A phenylalanine on a strand of the target, a SipL SPOCS domain-containing protein from Bacillales, lay where the strand and helix of a 65-residue minibinder converged. All structures and binding outcomes here came from computation, not measurement.

Target: MKNNTGHGCGCNDHKACPPMPAGHEVKSKSTGCDIDTFLIGGTEETVVLADVTVETLVEADIHLPTFATDIKNIRKNVHLTQCKATPDFSDPFRVKLFVEGFVHKNIQFVDGGSCVRDFSVNVPFRCFDFVDLINPVAFPFGDPFSSKDSGNLEIREISKDGMSADRCNFGSITFEINNEPIKCKLLASQVDQWDILSDFDNWGRFNKITEKMNVVLFLKLSQKQQVAEPSPNGSTGAEAMAAKFKKITRRR

Starting binder: PPPRVRILRSRPFQLASPDDAKVFNDDDDDDDDAAEVAEDQRRLLAYLRDRGWNTDDDDDYIYEV

Structure prediction before any mutation:
């Protein structure tokens, strides 16, 4: 690469190369391609990795828009905005689970003028941790990295002084691996919560509610995997093929 | 009136609504239909109830301290 020939490439050692410039278009000539087809065997099925219960503790202060004398009703709904499971490097029976969402609260309250008013807030929650699985994650290439999860493997030469990667020398090898994603499905939720009213004034009014919540989520984690073909009673492919071959080759 | 504290306690259990029961990381690779989600939810309820988990939608509780 012309841009990487020695110190004339314009790189410097101040922790950042310049941003990659936009690529110019070039003309190329292509011929036909060679295409081989084959079957590696097996069937593709969705495998449940685990049913998971997630508990997370949340606190928040809610400030009402006006002073209130009473709470009539509080409706609460859980909304999940992210559920991402990423494989663990060393253990296919383990994932890192990242969960985000919020509890939507609609508060009906009596203001100081005896009107019933509504106020809605979203109380966010975030939780992440390792999860032990019942069935393991499948990695067809034996590598948990996936380019679909913004992961790649890049091998670069070390600079001649051995102190850093040579960022101006692009003699590198990059592998992009596309594993099947781990899917996450929210089935149900439960919120055990306390809505604490305090700091009443001399007229029995308040405008702050302290929320303490234990948010419980019921999730199902799954992944599309290649599994062995069923037995003869639910046949494997190899056993079914062998049985068919015996029928075909039988001579009279 | 003297300062006081009121505590509203509730413990609602909710099946995910159709909009919230969407499968995450399911960009065109896999379509769950409403019947499959409903069956998963039915199995979850049966599992939880067999283990004594309270899945009823609880009313708010009020007590003062």
């Amino acid at each position: 690469m012309k841009n990487n020939t020695g110190h004339g490439c314009g790189c410097n050692d101040h922790k950042a190369c310049p941003p990659m410039p936009a690529g110019h278009e070039v003309k190329s000539k292509s011929t036909g391609c060679d295409i081989d087809t084959f079957l590696i065997g097996g069937t593709e099925e969705t495998v449940v990795l685990a049913d998971v219960t997630v508990e997370t503790l949340v606190e928040a202060d809610i400030h009402l828009p006006t002073f209130a004398t009473d709470i009539k009703n509080i409706r609460k709904n859980v909304h999940l905005t992210q559920c991402k499971a990423t494989p663990d490097f060393s253990d296919p029976f383990r994932v890192k689970l990242f969960v985000e969402g919020f509890v939507h609260k609609n508060i009906q309250f009596v203001d100081g003028g005896s009107c019933v008013r509504d106020f809605s807030v979203n109380v966010p929650f975030r939780c992440f941790d390792f999860v032990d699985l019942i069935n393991p994650v499948a990695f067809p290439f034996g590598d948990p990295f996936s380019s679909k999860d913004s992961g790649n493997l890049e091998i670069r030469e070390i600079s001649k002084d051995g102190m850093s990667a040579d960022r101006c020398n692009f003699g590198s090898i990059t592998f992009e691996i596309n594993n099947e994603p781990i899917k996450c499905k929210l089935l149900a939720s439960q919120v055990d919560q306390w809505d604490i009213l305090s700091d009443f004034d001399n007229w029995g009014r308040f405008n702050k509610i302290t929320e303490k919540m234990n948010v419980v989520l019921f999730l199902k984690l799954s992944q599309k995997q290649q599994v062995a073909e069923p037995s003869p009673n639910g046949s494997t492919g190899a056993e079914a093929m062998a049985a068919k071959f015996k029928k075909i080759t039988r001579r009279r | 009136p003297p300062p006081r504290v009121r505590i509203l306690r509730s413990r609602p259990f909710q099946l995910a609504s159709p909009d919230d029961a969407k499968v995450f990381n399911d960009d065109d690779d896999d379509d769950d239909d409403a019947a499959e989600v409903a069956e998963d939810q039915r199995r979850l309820l049966a599992y939880l109830r067999d283990r004594g988990w309270n899945t009823d939608d609880d009313d708010d509780y009020i007590y003062e301290v």

That phenylalanine, target F218, touched binder F13, L44, L48 and W53. Binder residues 6 to 16 paired backbone to backbone with the target strand spanning L187 to L197. The starting binder served as the first running best.

## Trial 1

R4Y, V37M, L44E and D60I came together. On the target, R4 had touched F200, V37 had grazed K185, L44 had rested against L187 and F218, and D60 had formed a salt bridge with K76. With these replacements, the target was predicted to find the binder a far looser partner. No reliable pose emerged. Putting glutamate against a hydrophobic patch was a plausible, unisolated cause.

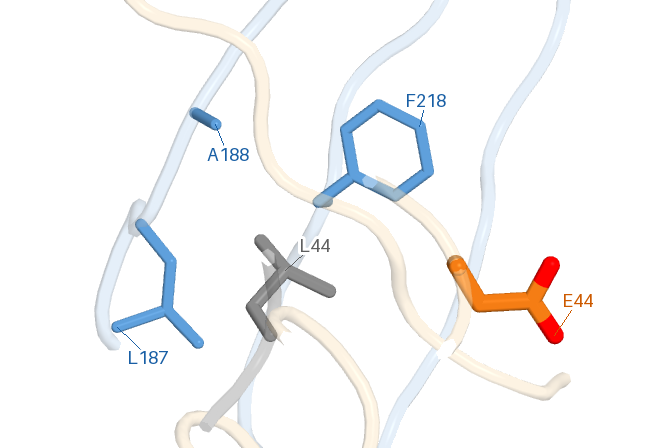
L44E overlaid on the earlier pose near target L187, A188 and F218, with the old side chain gray, the new orange and target residues blue. Here and below, any dashes link polar atoms that lie close in one sampled model; the text goes by what most predictions agree on, which may be fewer bonds.

## Trial 2

V37T changed a helix residue that grazed target K185, and D59P a loop residue without steady contact. Carrying both, the binder was predicted to bind better than the running best, and both were kept. T37 hydrogen-bonded to target K185, suggesting that a hydroxyl suited the lysine, although P59 may have helped by stiffening its loop.

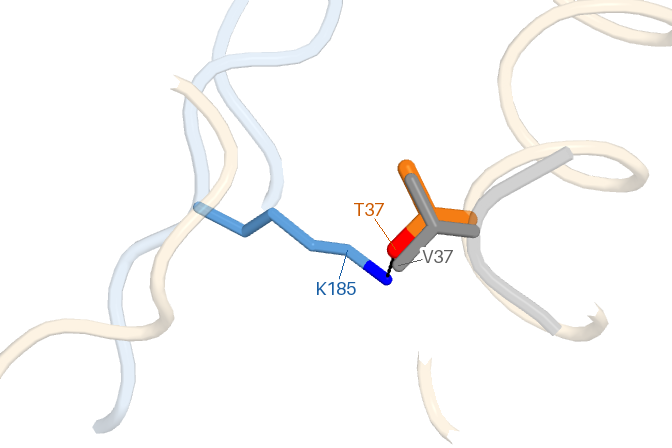
V37T beside target K185.

## Trial 3

L8I and L15S altered the binder strand, where L8 had touched target I71 and paired with D195, and L15 had brushed target L187 and A188. The pair was worth a look because it severely impaired predicted binding. The binder could not be placed with confidence, so contacts offered no explanation.

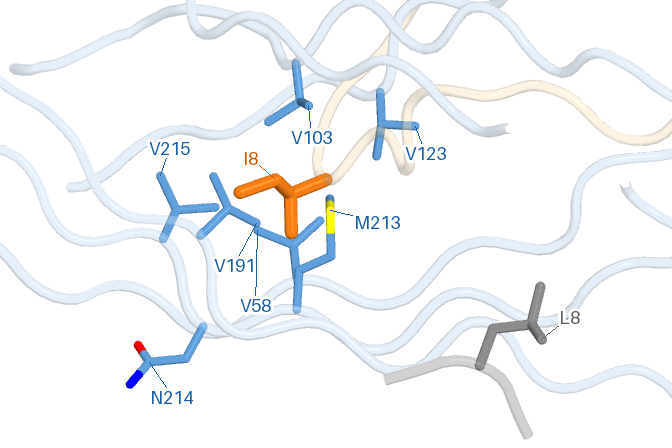
L8I overlaid on the earlier pose, with target residues including V191, M213 and V215.

## Trial 4

V5E and A16V changed loop residues: V5 had skimmed target I196, L197 and F200, and A16 had lain against target L186 and L187. In predicted binding, they left the binder on par with the running best and were dropped. E5 met target I196 and S198, while V16 preserved alanine's contacts, apparently being small enough to fit.

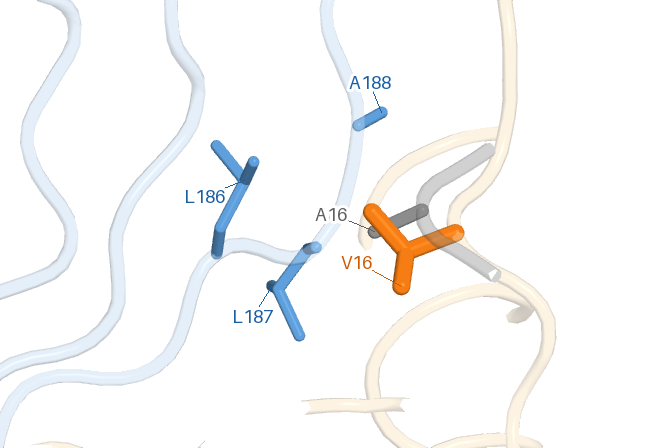
A16V beside target L186, L187 and A188.

## Trial 5

R4K, R6E, R11K and F13R were combined. R4 had only grazed the target, R6 had bridged to target D70, R11 had touched target Q190 and D192, and F13 had covered target A188, Q190 and F218. Basically, the set pushed predicted binding far downward. No dependable pose remained. Charge reversal beside target D70 and arginine on the hydrophobic patch were both plausible causes.

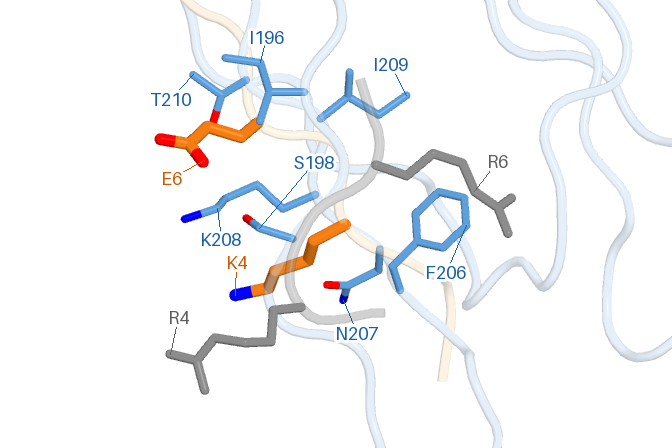
R6E and R4K overlaid on the earlier pose, with target residues including I196, S198 and F206.

## Trial 6

Q14K and N25D replaced residues that hydrogen-bonded to the target backbone, Q14 at K76 and N25 at C83 and I182. The target was expected to find this binder an essentially unchanged partner, and neither was kept. K14 added a bond to target N77 while D25 lost steady contact, so the effects may have cancelled.

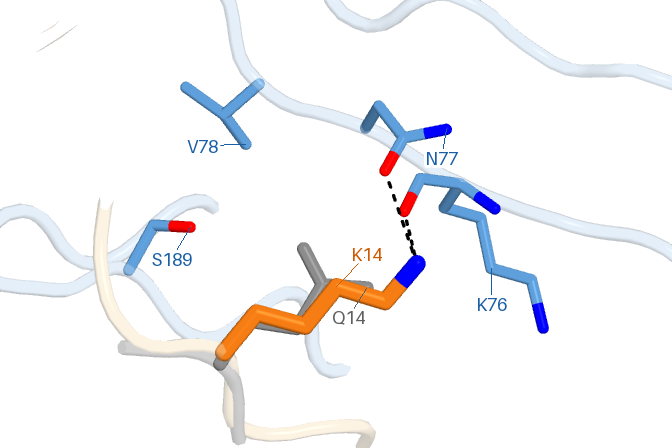
Q14K among target K76, N77, V78 and S189.

## Trial 7

F24V removed a ring lying along target L80 to C83 and against C184, and D60L removed a salt-bridge partner of target K76. Carrying both, the binder was modelled to bind like the running best, which stood. V24 reached only target T81 and Q82, and L60 disengaged. New backbone pairing between binder A21 and target L186 perhaps compensated.

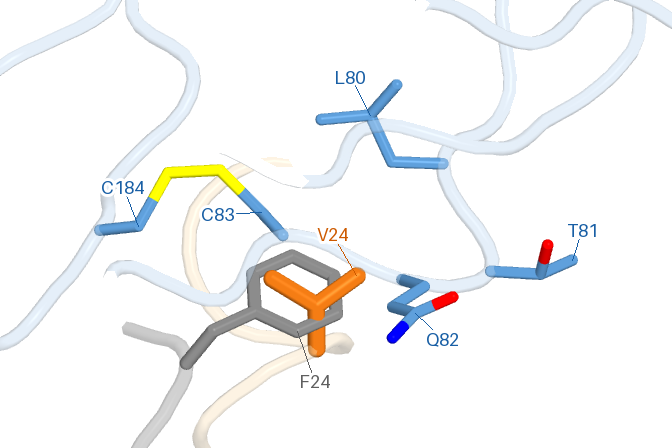
F24V beside target L80 to C83 and C184.

## Trial 8

L8I returned with D28E. L8 had touched target I71, and D28 had bridged to target K224. The pair merited a look because it hardly moved predicted binding; neither was kept. Both contacts survived, though E28 approached the like-charged target E180. This tolerance of isoleucine cast suspicion on L15S in trial 3.

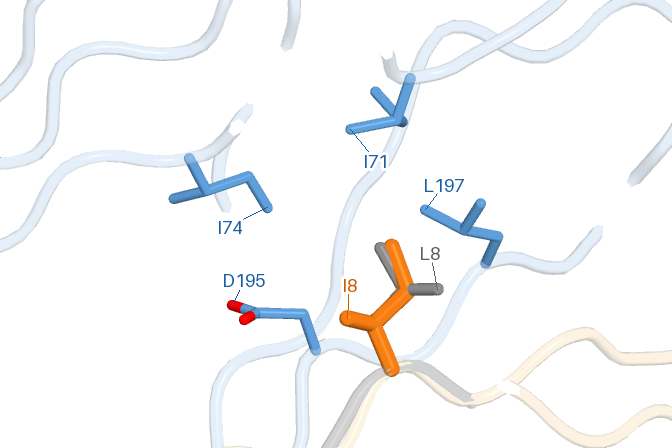
L8I among target I71, I74, D195 and L197.

## Trial 9

L8S came with W53I. L8 had leaned on target I71, while W53 had bonded to target Q190 and covered V216 and F218. In predicted binding, the variant was far inferior to the running best. The pose shifted, S8 scarcely touched the target, I53 disengaged, and binder R6 lost its pairing with target L197. Shrinking two hydrophobic anchors probably loosened the interface.

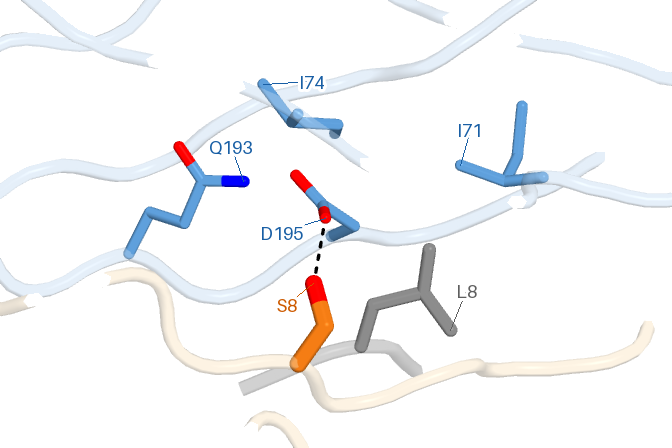
L8S near target I71, I74, Q193 and D195.

## Trial 10

P12E, Q14N, D26G and D33H were combined. P12 had paired with target V191, Q14 had bonded to target K76 and S189, D26 had bridged to target K183, and D33 had no steady partner. Basically, the set pushed predicted binding upward, and all four were carried forward. E12 formed salt bridges with target R75 and K76 and bonded to the latter's backbone. N14 preserved glutamine's bonds, while G26 and H33 only grazed the target, making E12 the likeliest, though unisolated, contributor.

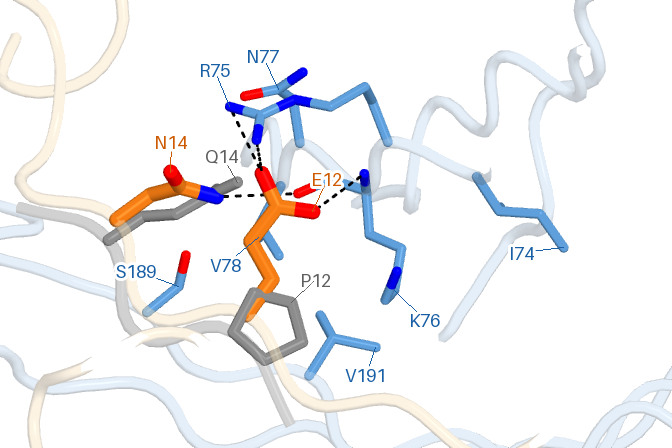
P12E and Q14N with target R75, K76, S189 and V191.

## Trial 11

R9V accompanied D27S. R9 had bridged to target D192 and touched W194, while D27 had brushed target K183. The target was predicted to find this binder much the same partner, so the running best stood. V9 still touched target W194 and S27 stayed peripheral, suggesting that the salt bridge was dispensable.

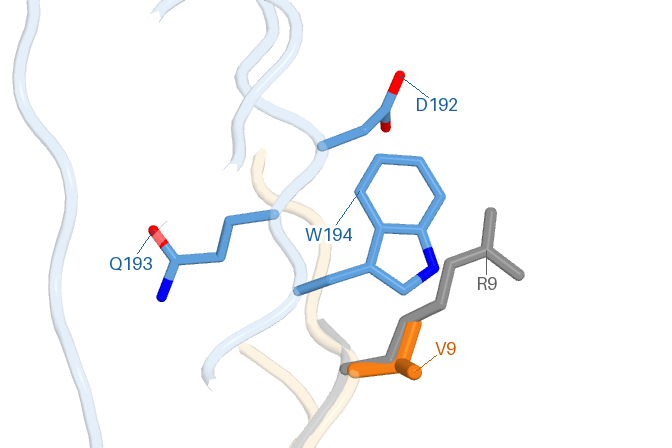
R9V beside target D192, Q193 and W194.

## Trial 12

R9K, R11Q, F24Q and D40L came together. Both arginines had contacted target D192, F24 had covered target L80 to C83, and D40 had bridged to target K185. Carrying these, the binder was computed to bind worse than the running best. K9 and L40 made no salt bridges, Q11 still touched target D192, and Q24 nearly disengaged. Several losses probably accumulated.

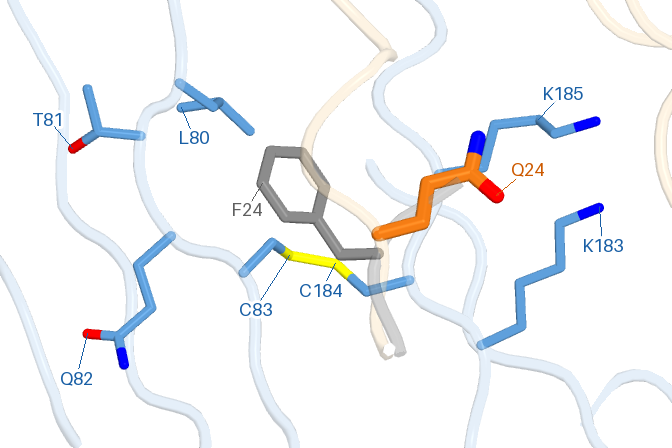
F24Q near target L80 to C83 and K183 to K185.

## Trial 13

E12Y and D20L replaced two acids: E12 had engaged target R75 and K76, and D20 had bonded to target H79. The pair deserved a look because it impaired predicted binding. Y12 rested on target K76 without the salt bridges or the bond to that residue's backbone, and L20 lost contact. Either polar loss could have mattered.

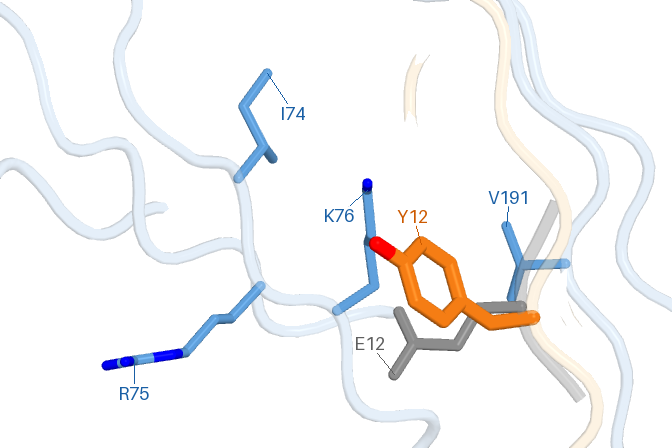
E12Y beside target I74, R75, K76 and V191.

## Trial 14

N25I joined L44F. N25 had bonded to the backbone of target C83, and L44 had nestled against target L187 and F218. In modelled binding, the variant was far inferior to the running best. I25 lost the bond, while F44 additionally reached target A188. Binder L48 left target F218, suggesting that the larger ring crowded the patch.

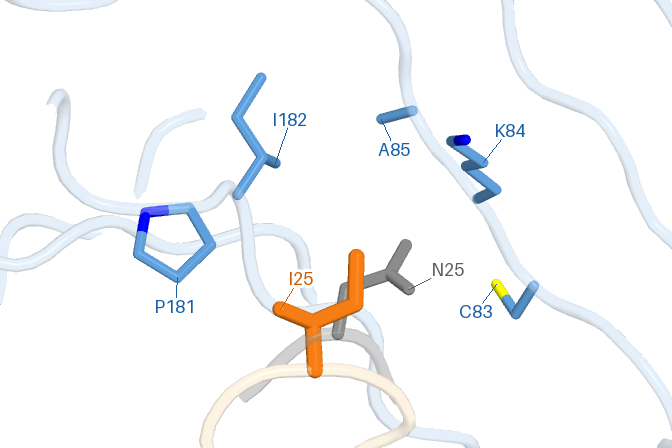
N25I near target C83, P181 and I182.

## Trial 15

V5E returned with E12R. V5 had skimmed target I196 to S198, and E12 had bridged to target R75 and K76. Basically, the pair pushed predicted binding upward, and both were kept. E5 settled against target I196, while R12 retained the bond to target K76's backbone and added one to N77. Since opposite charges both appeared in improved designs, hydrogen bonding probably mattered more than charge at position 12, though V5E may have contributed.

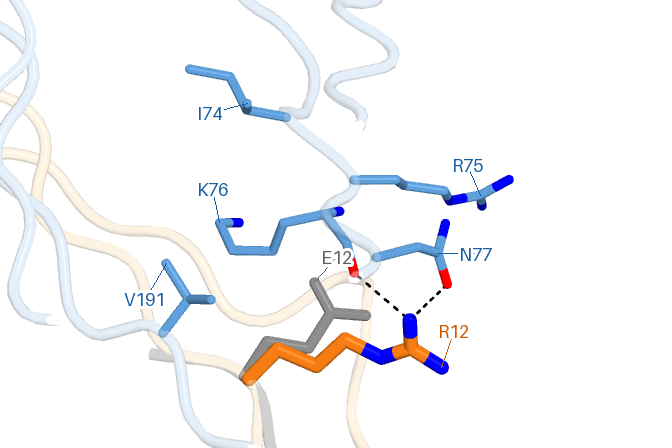
E12R among target R75, K76, N77 and V191.

## Trial 16

S10E accompanied A16W. S10 had bonded to target K76 and Q193, and A16 had touched target L186 and paired with L187. The target was predicted to find this binder a far looser partner. E10 gained a salt bridge to target K76, but W16 lost its backbone pairing and binder D20 left target H79. Tryptophan was probably too bulky there.

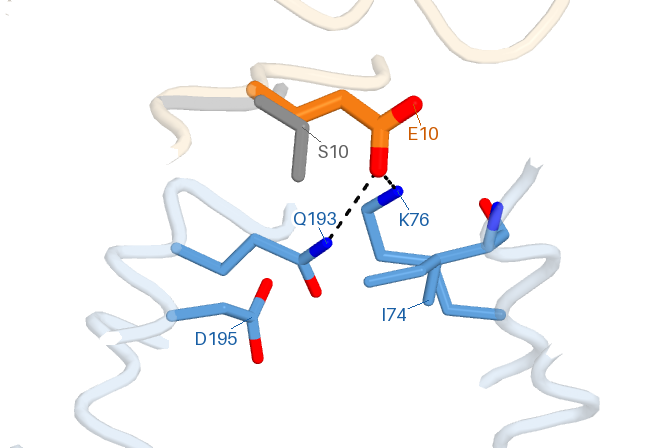
S10E beside target I74, K76, Q193 and D195.

## What the predictions favored

The overall best came from trial 15 and was predicted to bind far better than the start. It carried V5E, P12R, Q14N, D26G, D33H, V37T and D59P.

Final binder: PPPRERILRSRRFNLASPDDAKVFNGDDDDDDHAAETAEDQRRLLAYLRDRGWNTDDDPDYIYEV

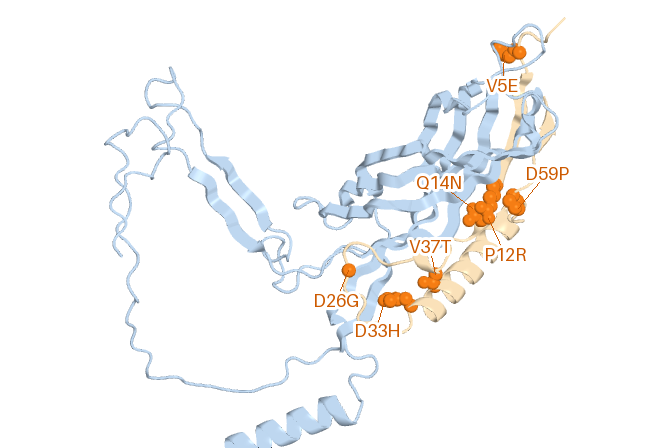
The final complex, with the target pale blue, the binder pale orange and side chains differing from the start as orange spheres.

The predictions favored a binder strand paired along target L187 to L197, with leucine or isoleucine at binder position 8, a small residue at 16, and R6 facing target D70. Binder F13, L44, L48 and W53 supplied hydrophobic cover for target F218. Improved designs placed a long hydrogen-bonding side chain at binder position 12, reaching target K76's backbone, and threonine at 37, beside target K185. Binder positions 9 and 24 tolerated valine.

Because replacements always came in groups, the things to avoid remained inferences: charge or extra bulk against target F218, a smaller residue at binder position 53, serine at 8 or 15, an acid at 6, and a large ring at 16.